The binder covered one face of a helix in the phenylalanine--tRNA ligase beta subunit from Alphaproteobacteria, along with the loop that ends the sequence shown. Alanines and a valine gave the helix a low, nonpolar patch bordered by charged side chains.

Target sequence: MRESVVGFEVILDALPLPKRRTTTSRGPLSASDLQAVTRDFAFILDTDIPADAVLSAAAGADPLIQDVRLFDLYEGEHVPAGKKSLAISITIQPSDKTLTDAEIDAIAAKLVEKVIRATGGALRG

The starting design was a nanobody of 115 residues: QLQLVESGGGLVQAGGSMRLSCAASRNIVGFEVGWHRQAPGKQRELVAKILLSSPDYADSVKGRFTISRDNTKNTVYLQMNSLKVEDTAVYYCAAQSLSTFLPYWGQGTQVTVSS

Residues are numbered sequentially along each chain, without an antibody numbering scheme. All structures and binding changes were computed from modelled interfaces, and none was measured.

At the start, the binder's CDR2 lay along the target helix from A109 to R117, CDR3 reached target D105, V112, L123 and G125, and CDR1 grazed the helix near D105. Every edit was made in the binder, on the running best.

## Mutant 1: G30F

Introducing G30F was predicted to lower binding sharply. G30 in CDR1 had only brushed target D105, A106 and A109, and the mutant could not be placed reliably. There was probably no room for a ring so close to the helix.

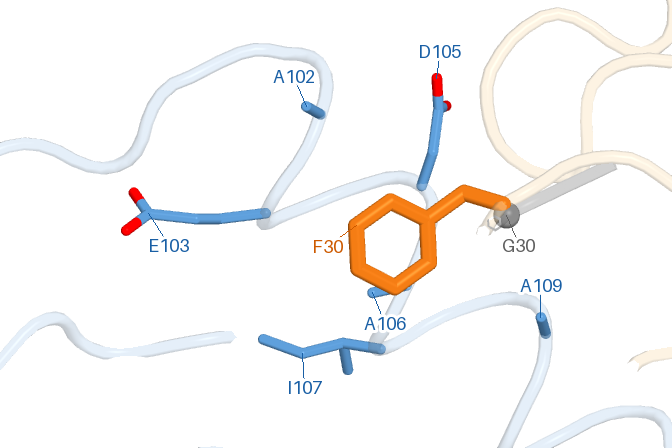
G30F laid onto the earlier pose, with the old residue gray, the new one orange and target residues, including D105, A106 and A109, blue. In every panel, a dashed line is a polar contact in that particular model; the description keeps to bonds found in a majority of the models.

## Mutant 2: F31V

Here F31V was examined, and modelled binding was greatly diminished. F31 in CDR1 had merely grazed target D105, too little contact to explain why the valine mutant lacked a dependable pose. The ring may have supported the binder's own loops.

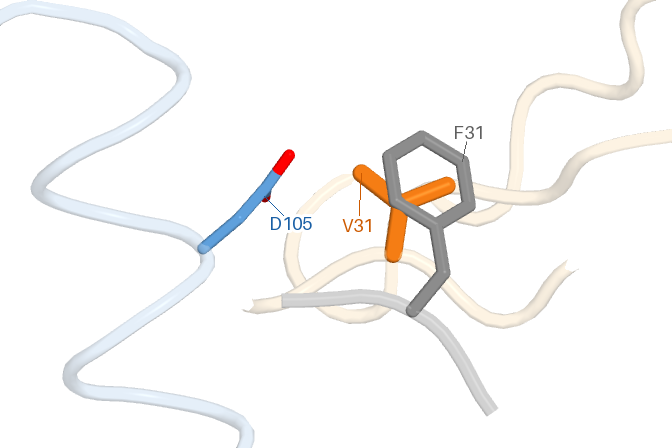
F31V beside target D105.

## Mutant 3: F101L

The binder with F101L was a weaker predicted hit than the running best. F101 in CDR3 had rested against target L123 and G125, and no trustworthy pose emerged with leucine. A flat ring may have covered this loop better than a shorter, branched side chain.

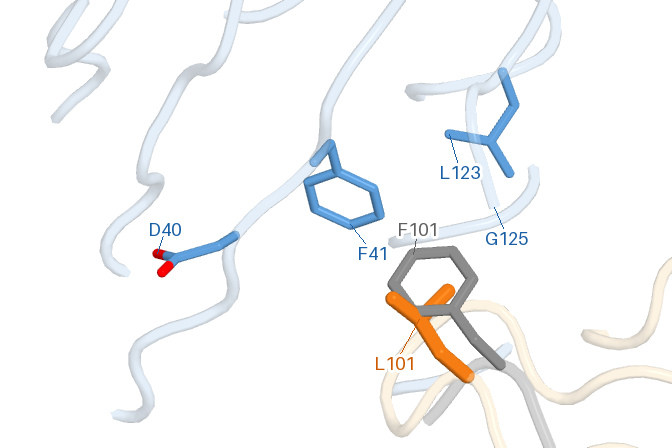
F101L near target F41, L123 and G125.

## Mutant 4: L51Y+S54K

With L51Y+S54K in place, computed binding was far weaker than for the running best. In CDR2, L51 had nestled against target A109, V112 and E113, while S54 hydrogen-bonded to E113 and R117. The mutant's placement was uncertain. Tyrosine could have crowded the helix and lysine could have repelled R117, but their effects were not separated.

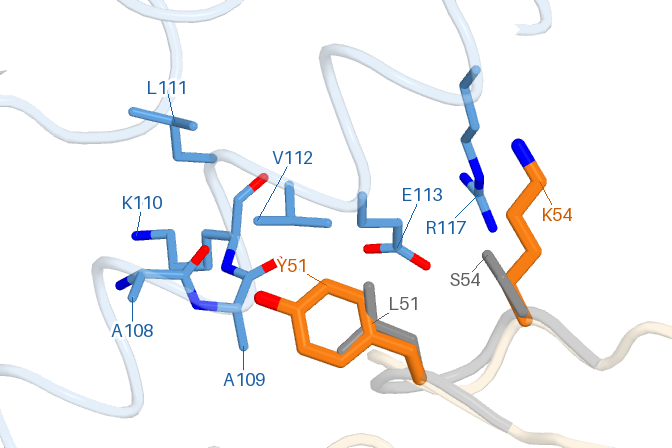
L51Y+S54K laid onto the earlier pose, near target A109, V112, E113 and R117.

## Mutant 5: F101Y

Introducing F101Y lowered predicted binding. Tyrosine kept the ring that had lain on target L123 and G125, yet gave no reliable pose. Its added hydroxyl was perhaps too bulky or too polar for that spot.

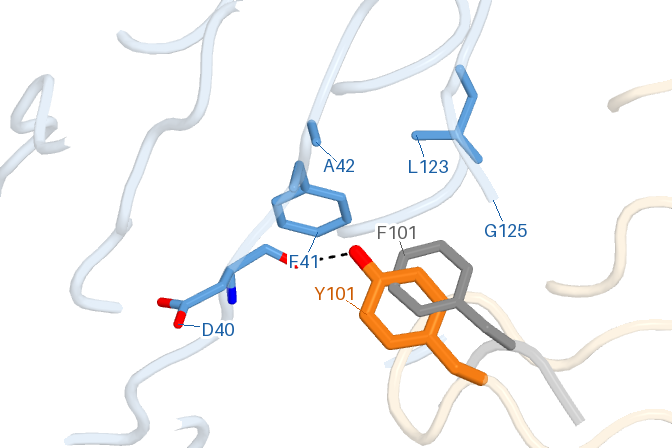
F101Y near target F41, L123 and G125.

## Mutant 6: L52Q+S99N

When L52Q+S99N was examined, modelled binding fell steeply. Binder L52 had leaned on target A109, K110 and E113, and S99 in CDR3 had touched and hydrogen-bonded to target D105. No convincing complex emerged. Lost nonpolar contact, a disturbed hydrogen bond or both could have been responsible.

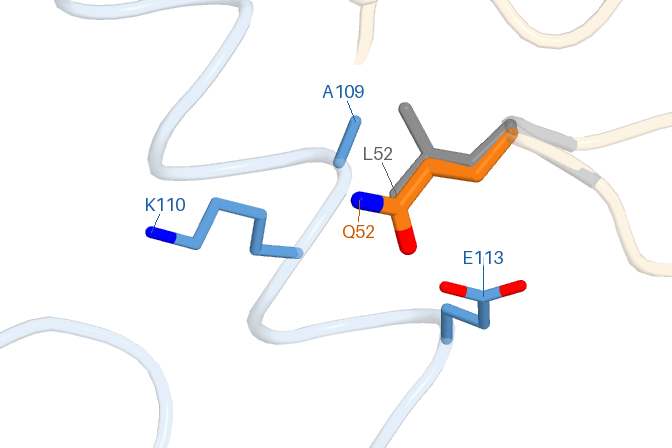
L52Q laid onto the earlier pose, near target A109, K110 and E113.

## Mutant 7: S54G

The binder with S54G was a far weaker predicted hit than the running best. Glycine removed the hydroxyl from a residue that had hydrogen-bonded to target E113 and R117, and the pose became uncertain. Those bonds probably mattered, although glycine may also have loosened CDR2.

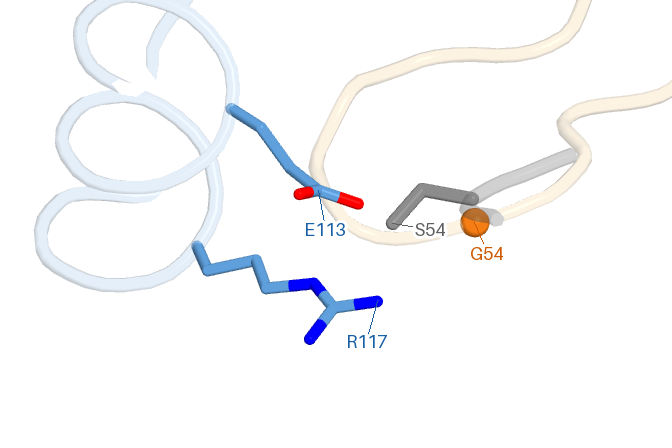
S54G laid onto the earlier pose, beside target E113 and R117.

## Mutant 8: S53A

With S53A in place, computed binding was weaker than for the running best. S53 in CDR2 had made only glancing contact with target E113 and R117, and the mutant had no dependable placement. A hydroxyl may have suited these charged neighbours better than a bare methyl group.

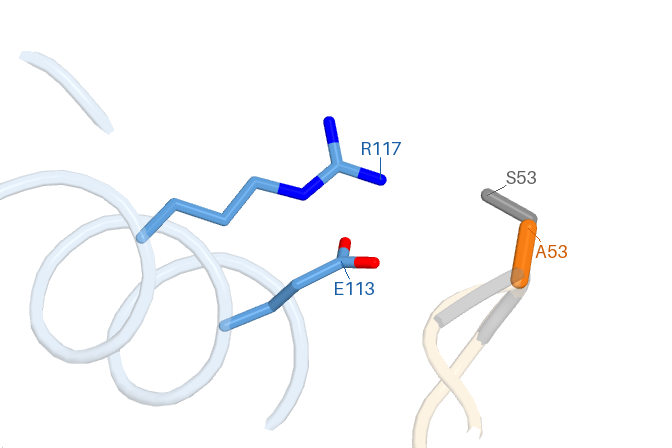
S53A beside target E113 and R117.

## Mutant 9: S54T+F101M

Introducing S54T+F101M raised predicted binding, and this mutant became the running best. Binder T54 kept serine's contacts with target E113 and R117 and added a backbone hydrogen bond to E113. Binder S53 now bonded to both as well, and S99 gained a backbone hydrogen bond to target R39. M101 only skimmed target L123 and G125, where phenylalanine had packed. Threonine may have steadied CDR2 while retaining the hydroxyl, but neither edit was tested alone.

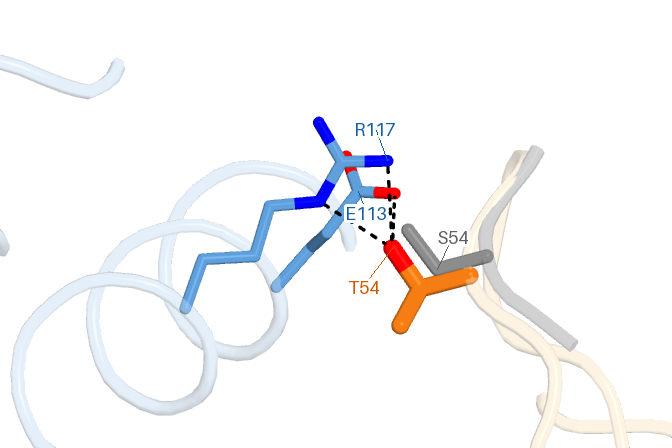
S54T beside target E113 and R117.

## Mutant 10: S53Y+T54K

Here S53Y+T54K was examined, and modelled binding was greatly diminished. Both original residues had hydrogen-bonded to target E113 and R117, whereas neither replacement held a lasting contact. Binder L51 also left the helix. Binder R26 gained a salt bridge to target D105 and binder S99 settled against target R39, suggesting that the larger side chains had shifted the nanobody.

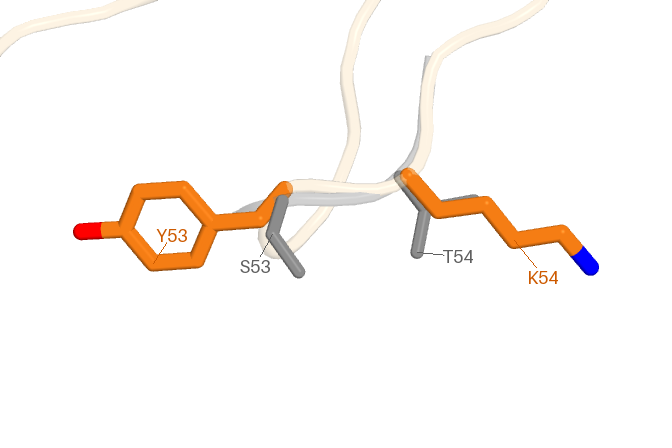
S53Y+T54K, with the old binder laid onto the new pose.

## Mutant 11: S53Q

The binder with S53Q was a weaker predicted hit than the running best. Glutamine lost serine's bonds to target E113 and R117 and found no stable partner. Again binder L51 came off the helix, while R26 and S99 met target D105 and R39, respectively. Polarity alone seemed insufficient at position 53, which apparently also needed a short side chain.

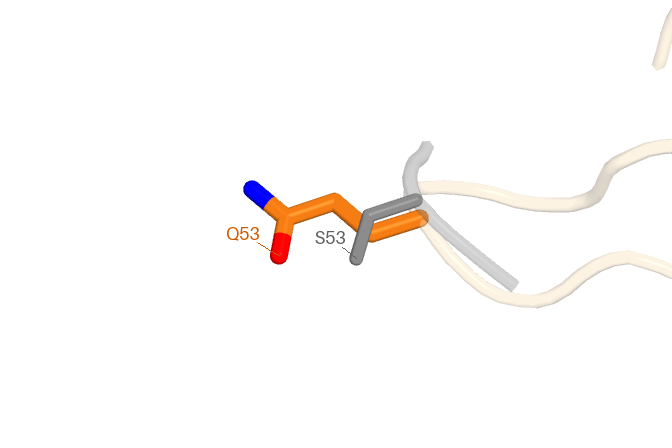
S53Q, with the old binder laid onto the new pose.

## Mutant 12: L51F

With L51F in place, computed binding was far weaker than for the running best. Leucine had fitted against target A109, V112 and E113, while phenylalanine yielded no credible pose. Both are nonpolar, so size or shape was the likelier problem, consistent with the earlier mutant containing L51Y.

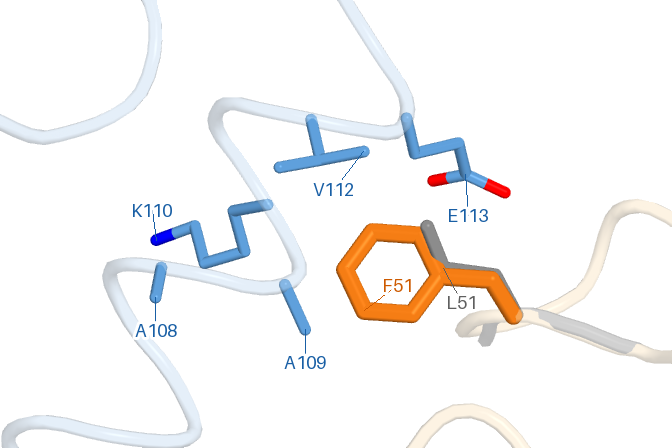
L51F laid onto the earlier pose, near target A109, V112 and E113.

## Mutant 13: L98V

Introducing L98V raised predicted binding, and the edit joined S54T+F101M in the running best. This CDR3 position traded contact with target V112 for A108 and L123. Binder V29 gained packing against target A106, as did T54 against target R117. In exchange, binder S97 lost its hydrogen bond to target D105, and S99 lost its backbone bond to R39 and its packing against D105. The shorter side chain may have let the binder seat more snugly.

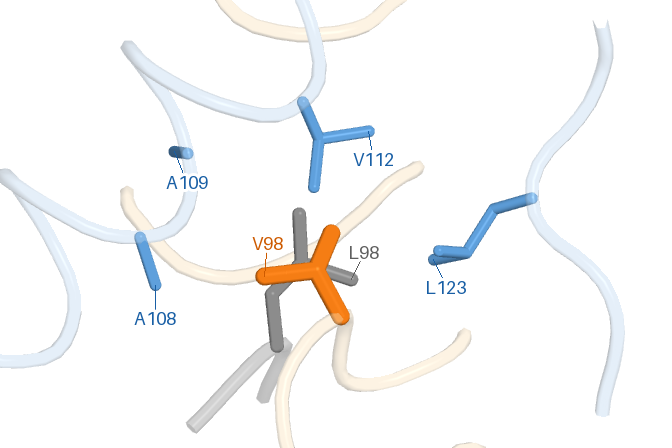
L98V among target A108, A109, V112 and L123.

## Mutant 14: L51I+V98F

When L51I+V98F was examined, modelled binding dropped sharply. Binder L51 had covered target A109, V112 and E113, and V98 had covered A108 and L123. The mutant could not be positioned with confidence. Altered branching at 51 or extra bulk at 98 could each have spoiled the fit.

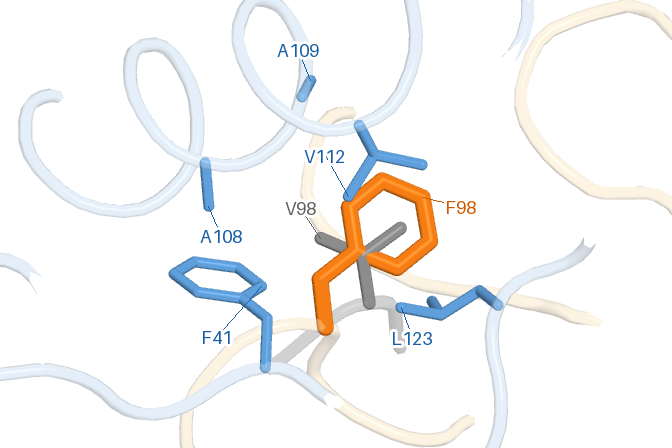
V98F near target F41, A108, V112 and L123.

## Mutant 15: L52E+M101N

The binder with L52E+M101N was a far weaker predicted hit than the running best. Binder L52 had lain against target A109, K110 and E113, and M101 by now sat against target L123 and G125. Making both polar left no reliable pose. Glutamate may also have been repelled by E113, though neither edit could be singled out.

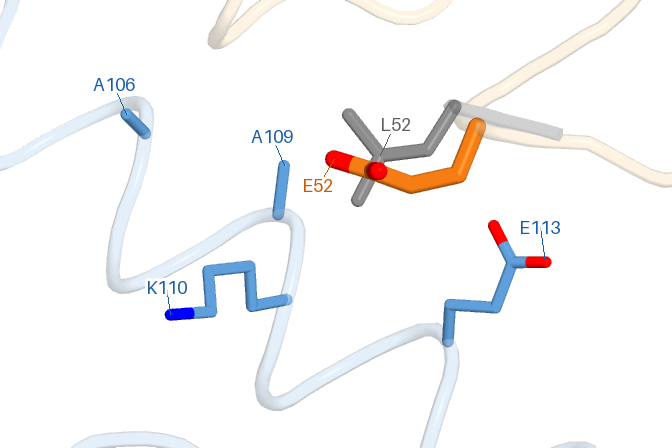
L52E near target A106, A109, K110 and E113.

## Mutant 16: G30R

With G30R in place, computed binding was far weaker than for the running best. Glycine had lightly touched target D105 and A109. Although arginine could in principle pair with D105, no dependable complex emerged, which again suggested a lack of room.

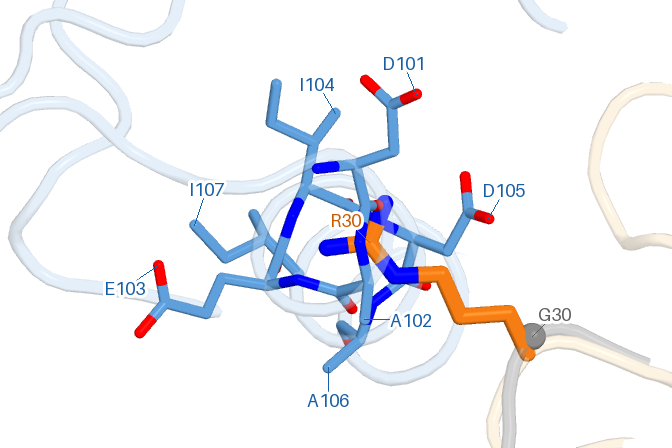
G30R laid onto the earlier pose, near target A102, D105 and A106.

## Mutant 17: V98I

Introducing V98I lowered predicted binding. Isoleucine kept valine's contact with target A108 and added A109 and V112, but lost L123. Like leucine, it reached V112 instead of L123, so one extra carbon may have been enough to seat CDR3 less favorably.

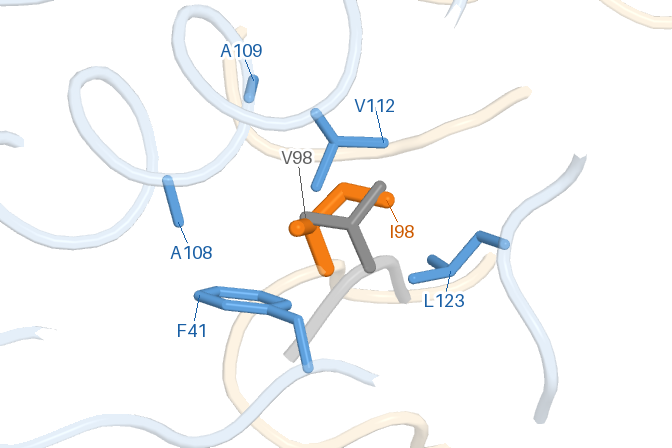
V98I among target A108, A109, V112 and L123.

## Mutant 18: G30N+S99I

Here G30N+S99I was examined, and modelled binding was greatly diminished. Binder G30 had skirted target D105 and A109, and S99 had hydrogen-bonded to D105. The mutant's pose was unresolved. Asparagine added bulk near the helix and isoleucine removed a hydroxyl, and either could have caused the loss.

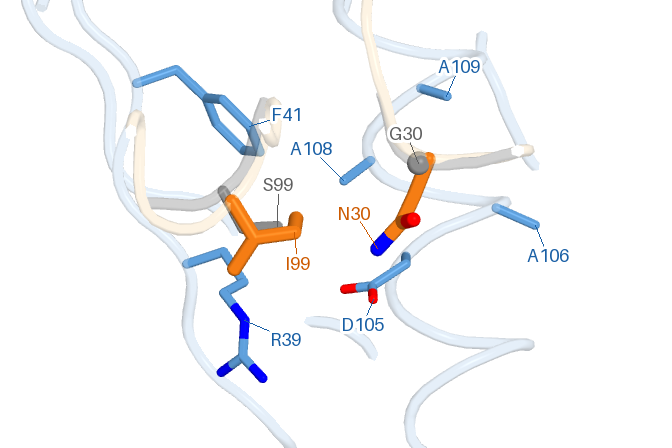
G30N+S99I laid onto the earlier pose, near target R39, D105, A106 and A109.

## The overall best and what the predictions favored

Mutant 13, carrying S54T+L98V+F101M, was the overall best. It ranked far above the start in predicted binding, and its interface was modelled with moderate confidence.

Final sequence: QLQLVESGGGLVQAGGSMRLSCAASRNIVGFEVGWHRQAPGKQRELVAKILLSTPDYADSVKGRFTISRDNTKNTVYLQMNSLKVEDTAVYYCAAQSVSTMLPYWGQGTQVTVSS

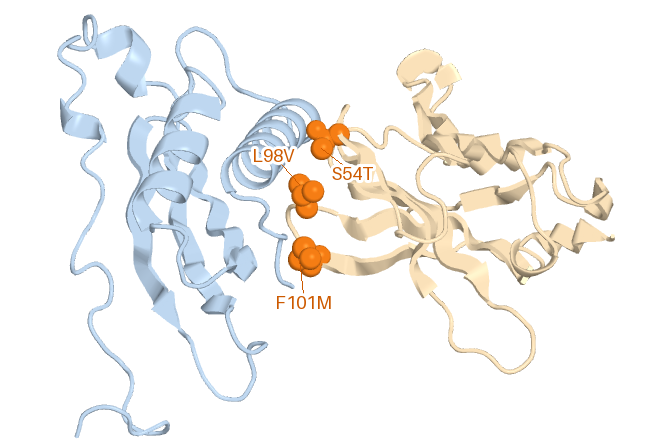
The final complex, with the target pale blue, the binder pale orange and the side chains of S54T+L98V+F101M as orange spheres.

The predictions favored compact nonpolar side chains over the helix: leucines at binder positions 51 and 52 around target A109, and valine at 98 against target A108 and L123. They favored small hydroxyl residues at the charged borders, with binder S53 and T54 bonding to target E113 and R117, and S99 to target D105. The evidence for 52 and 99 came only from paired edits. At binder position 101, facing the target's terminal loop, phenylalanine outranked leucine and tyrosine, while methionine was carried forward without a separate test.

In CDR1, where V29 met target A106, the predictions favored keeping G30 and F31 despite their sparse contacts. They argued against adding a side chain at 30, an aromatic ring at 51, long side chains or loss of the hydroxyl at 53 and 54, and anything larger than valine at 98.